Biochemist: How does this 83-residue minibinder sit on its target, an SH3 domain-containing protein from leotiomyceta?

Target: MKFTTFAIATLLPLTALSAPTAEPEGALLFAPEVEGELPVLQDIKARSLEKRAITGTVTADALKHRQCPRTSCTADGQYSRGTRIQIRCFRDTDTTVVNGNPFWGKLQASGVANNNWVSLYYVTWSGGIPEC

Starting design: QLSREEKIEMLVQMVRNPRAAEQIKEAFNSSGNGREQLEFIRFIKDMIRHNSDDLDELKEEAGIPSNKELKRKLRVFLEILQQ

Predicted starting complex, target first:
């Protein structure tokens, strides 16, 4: 299913990754190697950080939002199940692992919840979240 | 939930076909499976940080003998998957 090309077979085969608005992956592979990250890759990372927050839905009855991405951090409030929240970026290092899940999301919100953190174990969403 | 073997198969396709990374990203987006997408991202990050059995298996199956070259490709895949 994920790798079927029948829907893509009706399009020109060279256009999926070479669309006019997308950076072709082949160009990244041909960029000269320099110390540190390639210039095109640095540009891709910068654009990812400018991305609008991703909407997630809370799946816990009382999901605390905290000042840092650990359960030891001060909670400034909480969300009820079904609350729609905006996730700016994720971390998976120096975080509390919740039920095997190390991911925490940094919030875009009004008031005290802004730049607070929630465990993403208790959130569902669709789409990519950039790393902070 | 993707198995280890499925993750490696997906990475082999991404290495062999430059367009596959965007296609896999779109498949995750359309499935609504953001958590699985982050777990795949973490799998890739761990391969970049460590010279693990997973990296060795990927090298063999993808036919890329250089850890440096493979990790460079994996970093590109990470950035695409985070969009």
């Amino acid at each position: 299913m994920k790798f079927t090309t029948f829907a893509i077979a009706t399009l020109l085969p060279l256009t999926a990754l070479s669309a006019p608005t997308a950076e072709p992956e082949g160009a990244l592979l041909f960029a000269p190697e320099v110390e540190g990250e390639l210039p095109v890759l640095q540009d891709i990372k910068a654009r990812s950080l400018e991305k609008r927050a991703i909407t997630g839905t809370v799946t816990a009855d009382a999901l605390k939002h905290r000042q840092c991405p650990r359960t030891s951090c001060t909670a400034d409030g909480q969300y009820s199940r079904g609350t729609r929240i905006q996730i700016r970026c994720f971390r998976d290092t120096d975080t509390t692992v919740v039920n095997g899940n190390p991911f925490w999301g940094k919030l875009q919100a009004s008031g005290v919840a802004n730049n607070n953190w929630v465990s993403l174990y208790y959130v569902t969403w669709s789409g990519g979240i950039p790393e902070c | 939930q993707l198995s280890r073997e499925e993750k490696i198969e997906m990475l082999v396709q991404m290495v062999r076909n430059p367009r596959a990374a965007e296609q896999i990203k779109e498949a995750f987006n359309s499935s609504g499976n953001g958590r699985e997408q982050l777990e795949f991202i973490r799998f890739i990050k761990d391969m970049i940080r460590h010279n693990s059995d997973d990296l060795d298996e990927l090298k063999e199956e993808a036919g890329i003998p250089s850890n440096k070259e493979l990790k460079r490709k994996l970093r590109v895949f990470l950035e695409i998957l985070q969009q």

Structural biologist: Mainly through helices 3 and 5. On helix 3, Gly34 and Arg35 hydrogen-bond to the target's backbone, Leu38 meets aromatic rings, and Arg42 and Lys45 pair with target Asp92. Helix 5 reaches target Leu41, Lys45 and Pro130. All structures and effects on binding here are computed, not measured, and reflect how a prediction model judges the interface.

Biochemist: What does E22Y/R72K do?

Structural biologist: Binder Glu22, on helix 2, has no steady contact, while Arg72, on helix 5, salt-bridges target Glu33. The variant ranks far worse, with no reliable placement. Lysine keeps the charge, so charge at 72 apparently isn't enough, but either change could be responsible.

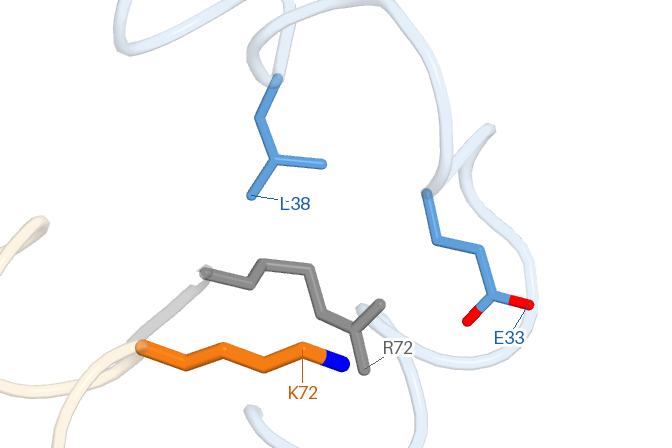
R72K near target Glu33 and Leu38, with the old side chain gray, the new one orange and target residues blue. In every panel, a dashed line is a polar contact in that particular model; some don't hold up in repeat predictions, and the text doesn't count them.

Biochemist: And L38H/Q83M?

Structural biologist: Binder Leu38 nestles against target Phe90, Phe103 and Trp125, and the terminal Gln83 hydrogen-bonds through its backbone to target Lys51. Predicted affinity falls sharply, and the pose becomes uncertain. Polar histidine probably suits that greasy patch poorly, though its effect isn't isolated.

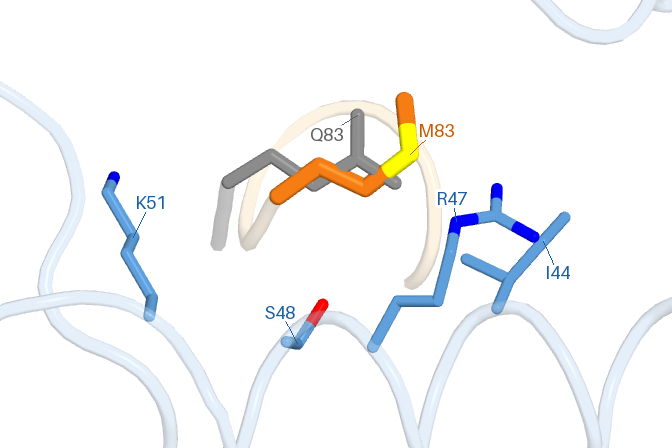
Q83M, laid onto the earlier pose, near target Ile44 and Lys51.

Biochemist: What about P18E?

Structural biologist: Pro18 lies in a binder loop without a steady target partner. Computed binding goes far down, leaving no dependable pose. Contacts don't explain this; proline's rigid ring may help shape the loop.

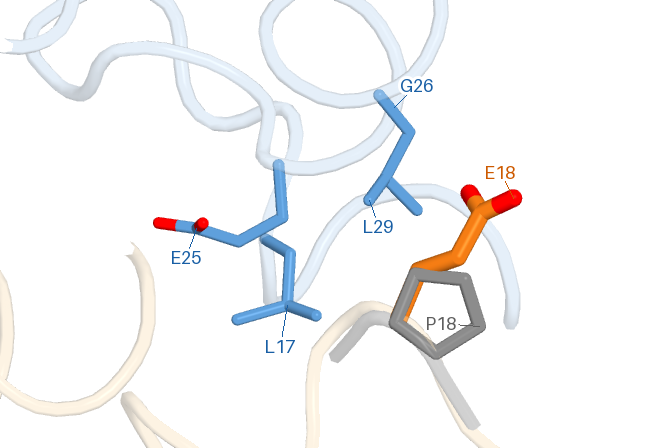
P18E on the earlier pose, near target Glu25 and Gly26.

Biochemist: How does R72E/V76L fare?

Structural biologist: On helix 5, Arg72 pairs with target Glu33, and Val76 touches target Leu28. The variant ranks far worse and cannot be placed confidently. Glutamate might repel target Glu33, or the larger leucine might fit badly.

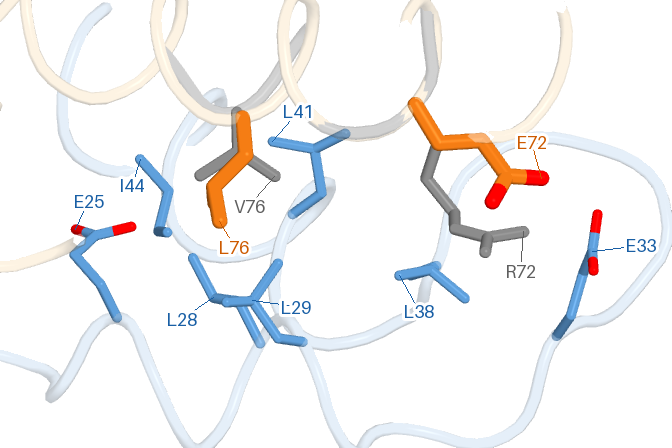
R72E/V76L on the earlier pose, near target Leu28 and Glu33.

Biochemist: And R42K/E79D?

Structural biologist: Binder Arg42 engages both the side chain and backbone of target Asp92 and lies against target Pro102 and Phe103. Binder Glu79 rests on target Leu41 and Lys45. Predicted affinity falls steeply, with no convincing pose. Both charges are preserved, suggesting that reach or hydrogen-bond geometry matters at one or both sites.

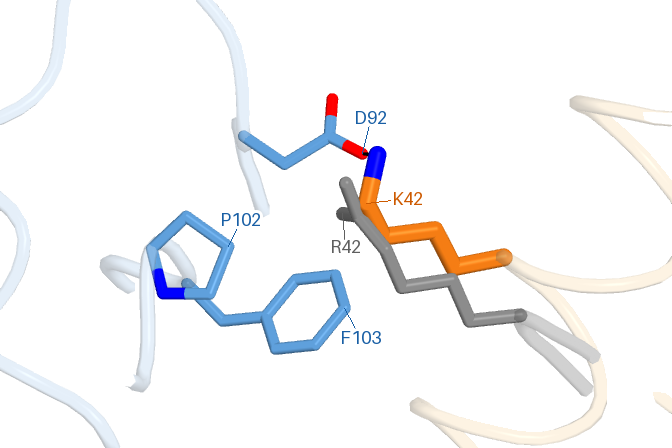
R42K beside target Asp92, Pro102 and Phe103.

Biochemist: What happens with Q37R/E39R?

Structural biologist: On helix 3, Gln37 grazes target Gly127 and Gly128, and Glu39 grazes target Phe103. This ranks better and becomes the best design so far. In a shifted pose, binder Arg37 settles against target Gly128, and binder Arg35 against target Trp125. Binder Arg39 stays peripheral. Closer packing or added positive charge may help, but neither change is tested alone.

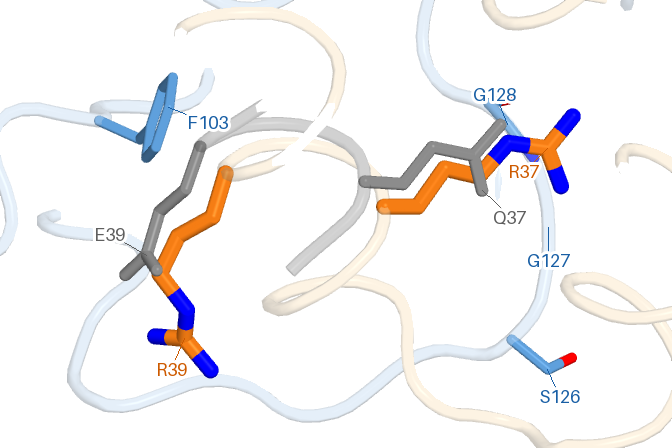
Q37R/E39R near target Phe103, Gly127 and Gly128.

Biochemist: Building on that, what about A21V/E79G?

Structural biologist: Binder Ala21 has no steady partner, and Glu79 now lies against target Ile44. Computed binding goes down heavily, and no clear pose emerges. Glycine removes the packing side chain and may loosen helix 5, though the valine could contribute.

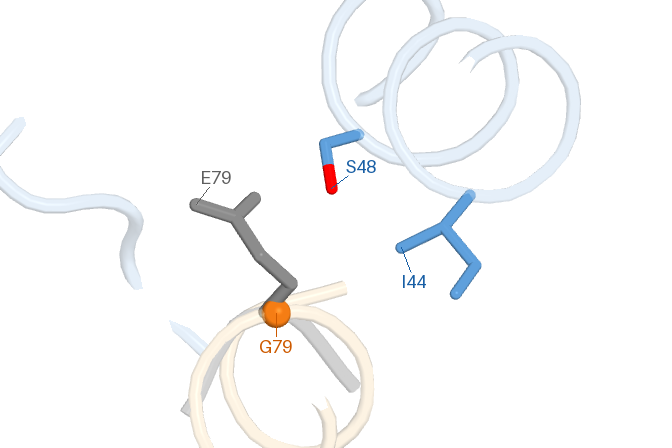
E79G on the earlier pose, near target Ile44 and Ser48.

Biochemist: And R19Y/L38Q?

Structural biologist: Binder Arg19, on helix 2, makes no lasting contact, while Leu38 occupies the target's aromatic patch. The variant ranks far worse, without a trustworthy pose. As with histidine, a polar residue at 38 is a plausible cause, but again it comes with another change.

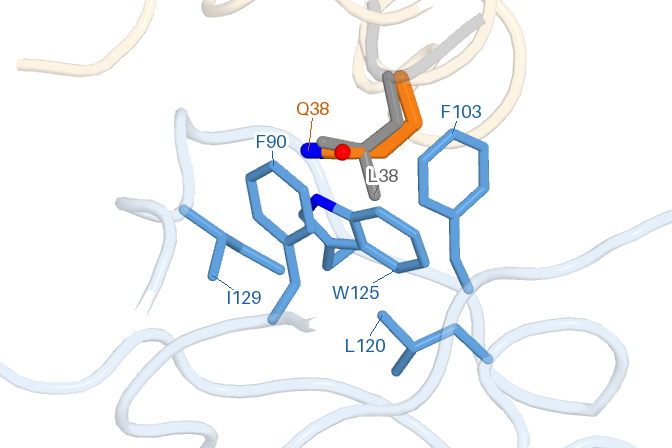
L38Q on the earlier pose, among target Phe90, Phe103 and Trp125.

Biochemist: What does R19F do alone?

Structural biologist: Binder Arg19 has no steady contact to lose. Predicted affinity falls sharply. Phenylalanine finds no partner either, but the pose moves and binder Gln82 loses target Pro130 and Glu131. The effect seems indirect, and it warns against blaming the previous result wholly on L38Q.

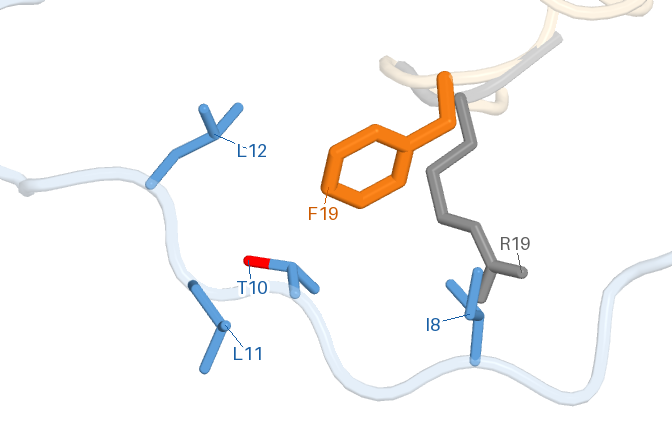
R19F near target Leu11 and Leu12, with the old binder laid onto the new pose.

Biochemist: How about N29S?

Structural biologist: Asn29, on helix 2, now only brushes target Ser126, Gly127 and Gly128. Computed binding goes up, making this the best design so far. The pose shifts, and serine just brushes target Ser126. No new bond explains the gain; a smaller side chain may sit more easily beside this loop.

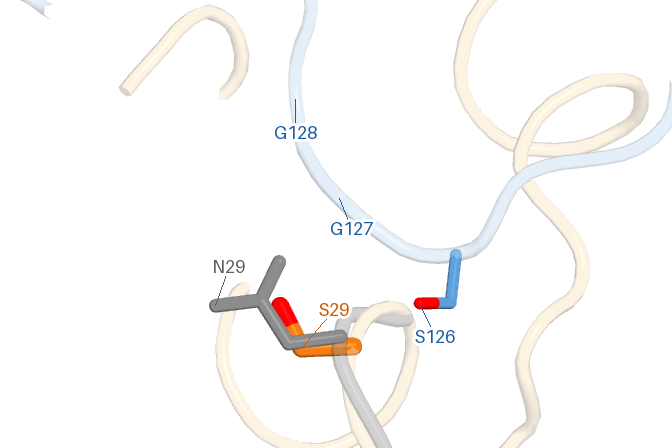
N29S beside target Ser126, Gly127 and Gly128.

Biochemist: With that serine kept, what does P18E/Q82M do?

Structural biologist: Binder Pro18 now touches target Gly26 and Phe30. Gln82, on helix 5, meets target Pro130 and hydrogen-bonds to the backbone of target Glu131. The variant ranks worse. The binder shifts, its Glu18 skimming target Ala27 and its Met82 lying against target Phe90 and Glu131. P18E is the likelier culprit, given its earlier result alone.

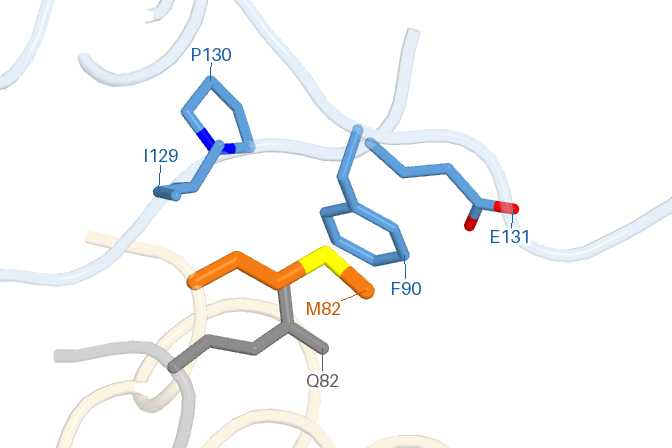
Q82M near target Phe90, Pro130 and Glu131.

Biochemist: And S29A/G32W?

Structural biologist: Binder Ser29 lightly touches target Ser126, and Gly32, in a binder loop, skims target Trp125 and Ser126. Predicted affinity falls a long way. Neither replacement holds a contact, although the shifted binder gains some with target Gly127 and Ile44. The turn into helix 3 may need glycine's flexibility, or serine's hydroxyl may matter.

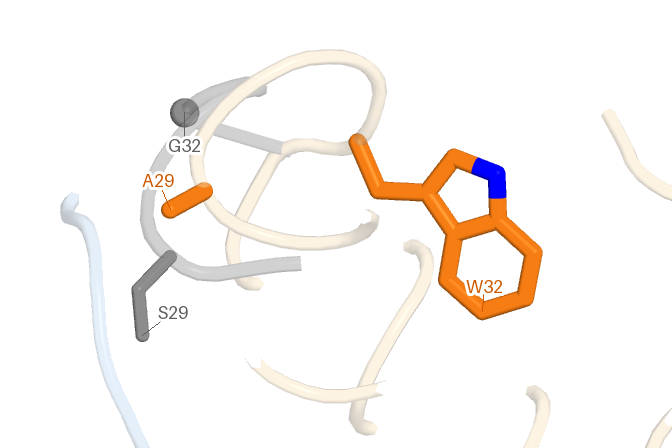
S29A/G32W, with the old binder on the new pose and no target residue close enough to draw.

Biochemist: What about A21F/V76M?

Structural biologist: Binder Ala21 still lacks a partner, and Val76 now rests on target Leu29. Computed binding goes down. The pose moves, bringing binder Arg37 onto target Gly127, but the phenylalanine holds no contact and the methionine scarcely reaches target Leu41. Looser packing at 76 or extra bulk at 21 could be responsible.

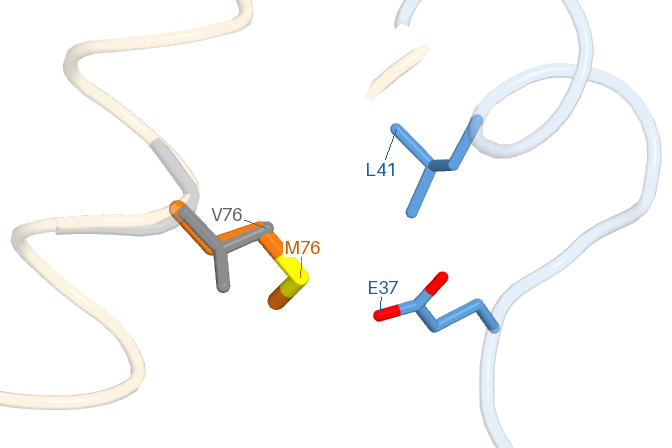
V76M near target Glu37 and Leu41, with the old binder on the new pose.

Biochemist: And E79S?

Structural biologist: Binder Glu79 lies along Ile44 and Lys45 of the target's helix. This ranks far worse, with no reliable placement. Serine, like aspartate and glycine earlier, is shorter, so glutamate's reach probably matters. Here the change is isolated.

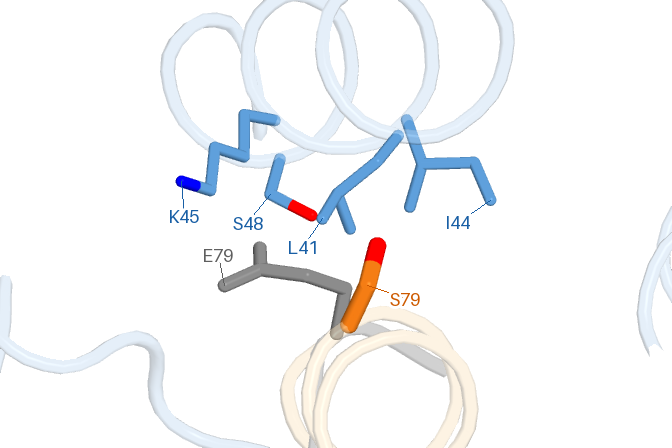
E79S on the earlier pose, near target Ile44 and Lys45.

Biochemist: How does R39D/R42W fare?

Structural biologist: Binder Arg39 grazes target Phe103, while binder Arg42 holds target Asp92, Pro102 and Phe103. Predicted affinity falls steeply, and the pose is unresolved. Tryptophan cannot form arginine's salt bridge, a likely cost, though the charge reversal at 39 may also hurt.

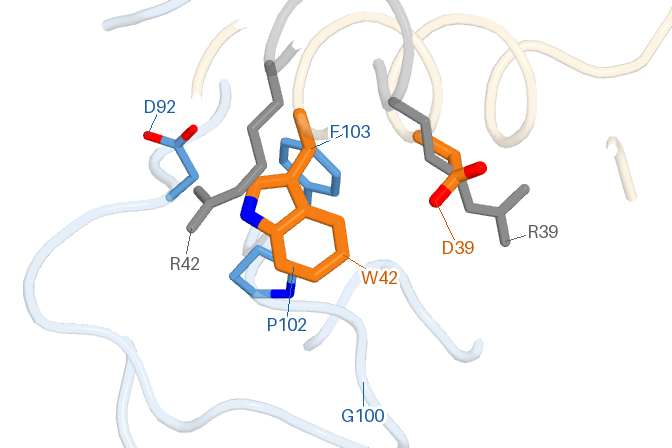
R39D/R42W near target Asp92, Pro102 and Phe103.

Biochemist: What happens with N33Y/Q83H?

Structural biologist: Asn33, in a binder loop, brushes target Trp125, and binder Gln83 bonds through its backbone to target Lys51. Computed binding goes far down. In the altered pose, tyrosine grazes target Leu11, and histidine meets target Ile44, Ser48 and Pro130. Despite gains at target Ser126 and Gly127, binder Gly34 loses its backbone bond to target Trp125, which may outweigh them.

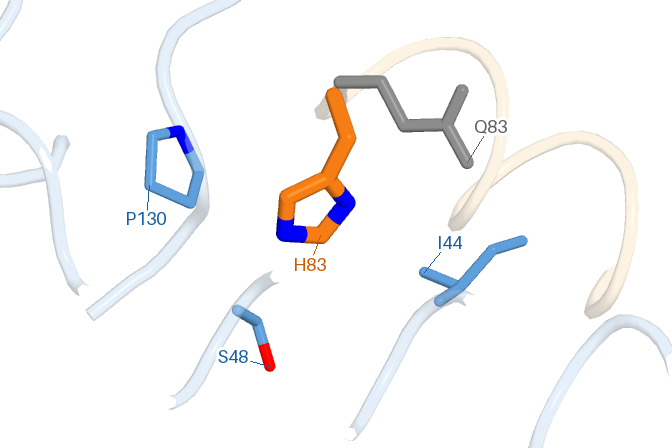
Q83H near target Ile44, Ser48 and Pro130, with the old binder on the new pose.

Biochemist: And R72L?

Structural biologist: Binder Arg72 now hydrogen-bonds to the backbone of target Pro32 and leans on target Glu33. Predicted affinity is about unchanged, and the best design so far keeps arginine. The pose shifts and leucine has no steady partner, so those contacts seem dispensable here. The earlier losses involving 72 may reflect the accompanying changes or the particular replacements.

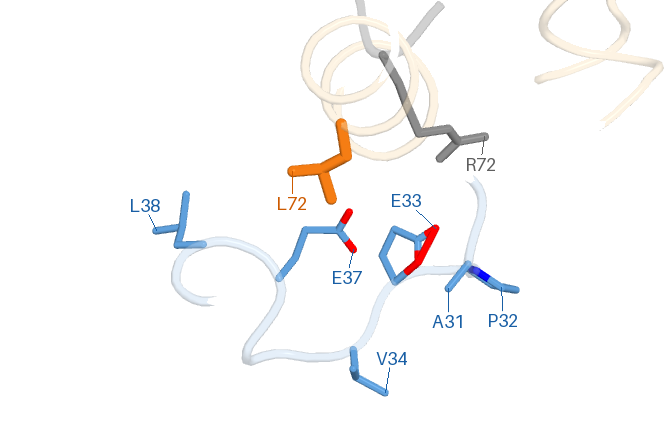
R72L near target Pro32 and Glu33.

Biochemist: What about R35Q/Q82M?

Structural biologist: Binder Arg35 bonds to the backbone of target Tyr121 and Val123 and rests on target Trp125. Binder Gln82 contacts target Pro130 and Glu131. The variant ranks better, and both changes stay. With a shift in pose, binder Gln35 hydrogen-bonds to target Asn101 and the backbone of target Leu120 and Val123, still touching Trp125. Binder Met82 gives up a hydrogen bond but covers target Phe90, Pro130 and Glu131. Glutamine both donates and accepts hydrogen bonds, and methionine suits nonpolar rings, so either may help; neither is isolated.

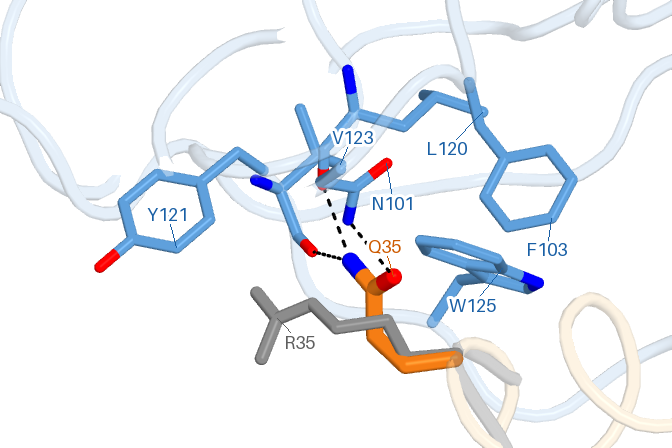
R35Q near target Asn101, Leu120, Val123 and Trp125, with the old binder on the new pose.

Biochemist: Which design is best overall?

Structural biologist: The one carrying N29S/R35Q/Q37R/E39R/Q82M. It ranks far better than the start, with a confidently predicted interface.

Final design: QLSREEKIEMLVQMVRNPRAAEQIKEAFSSSGNGQERLRFIRFIKDMIRHNSDDLDELKEEAGIPSNKELKRKLRVFLEILMQ

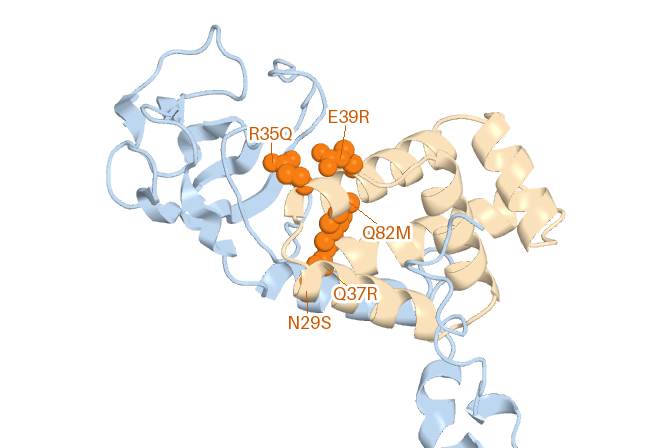
The final complex, with the target pale blue, the binder pale orange and side chains that differ from the start as orange spheres.

Biochemist: So what does this target want from a binder?

Structural biologist: On helix 3, the predictions favor Gly34 bonded backbone to backbone with target Trp125, and hydrophobic Leu38 against target Phe90, Phe103 and Trp125. Binder Arg42 and Lys45 supply positive charge for target Asp92, with the lysine also reaching target Glu131. On helix 5, they favor glutamate's length at 79, against target Leu41, Ile44 and Lys45. A small serine is preferred to asparagine at binder position 29, while binder Arg37 with Arg39, and Gln35 with Met82, are supported only as pairs.

They disfavor shortening binder Glu79, replacing Pro18 with glutamate, or putting an aromatic ring at 19. Paired changes also argue, less firmly, against polar residues at binder position 38, replacing Arg42, and bulky rings in the loop before helix 3.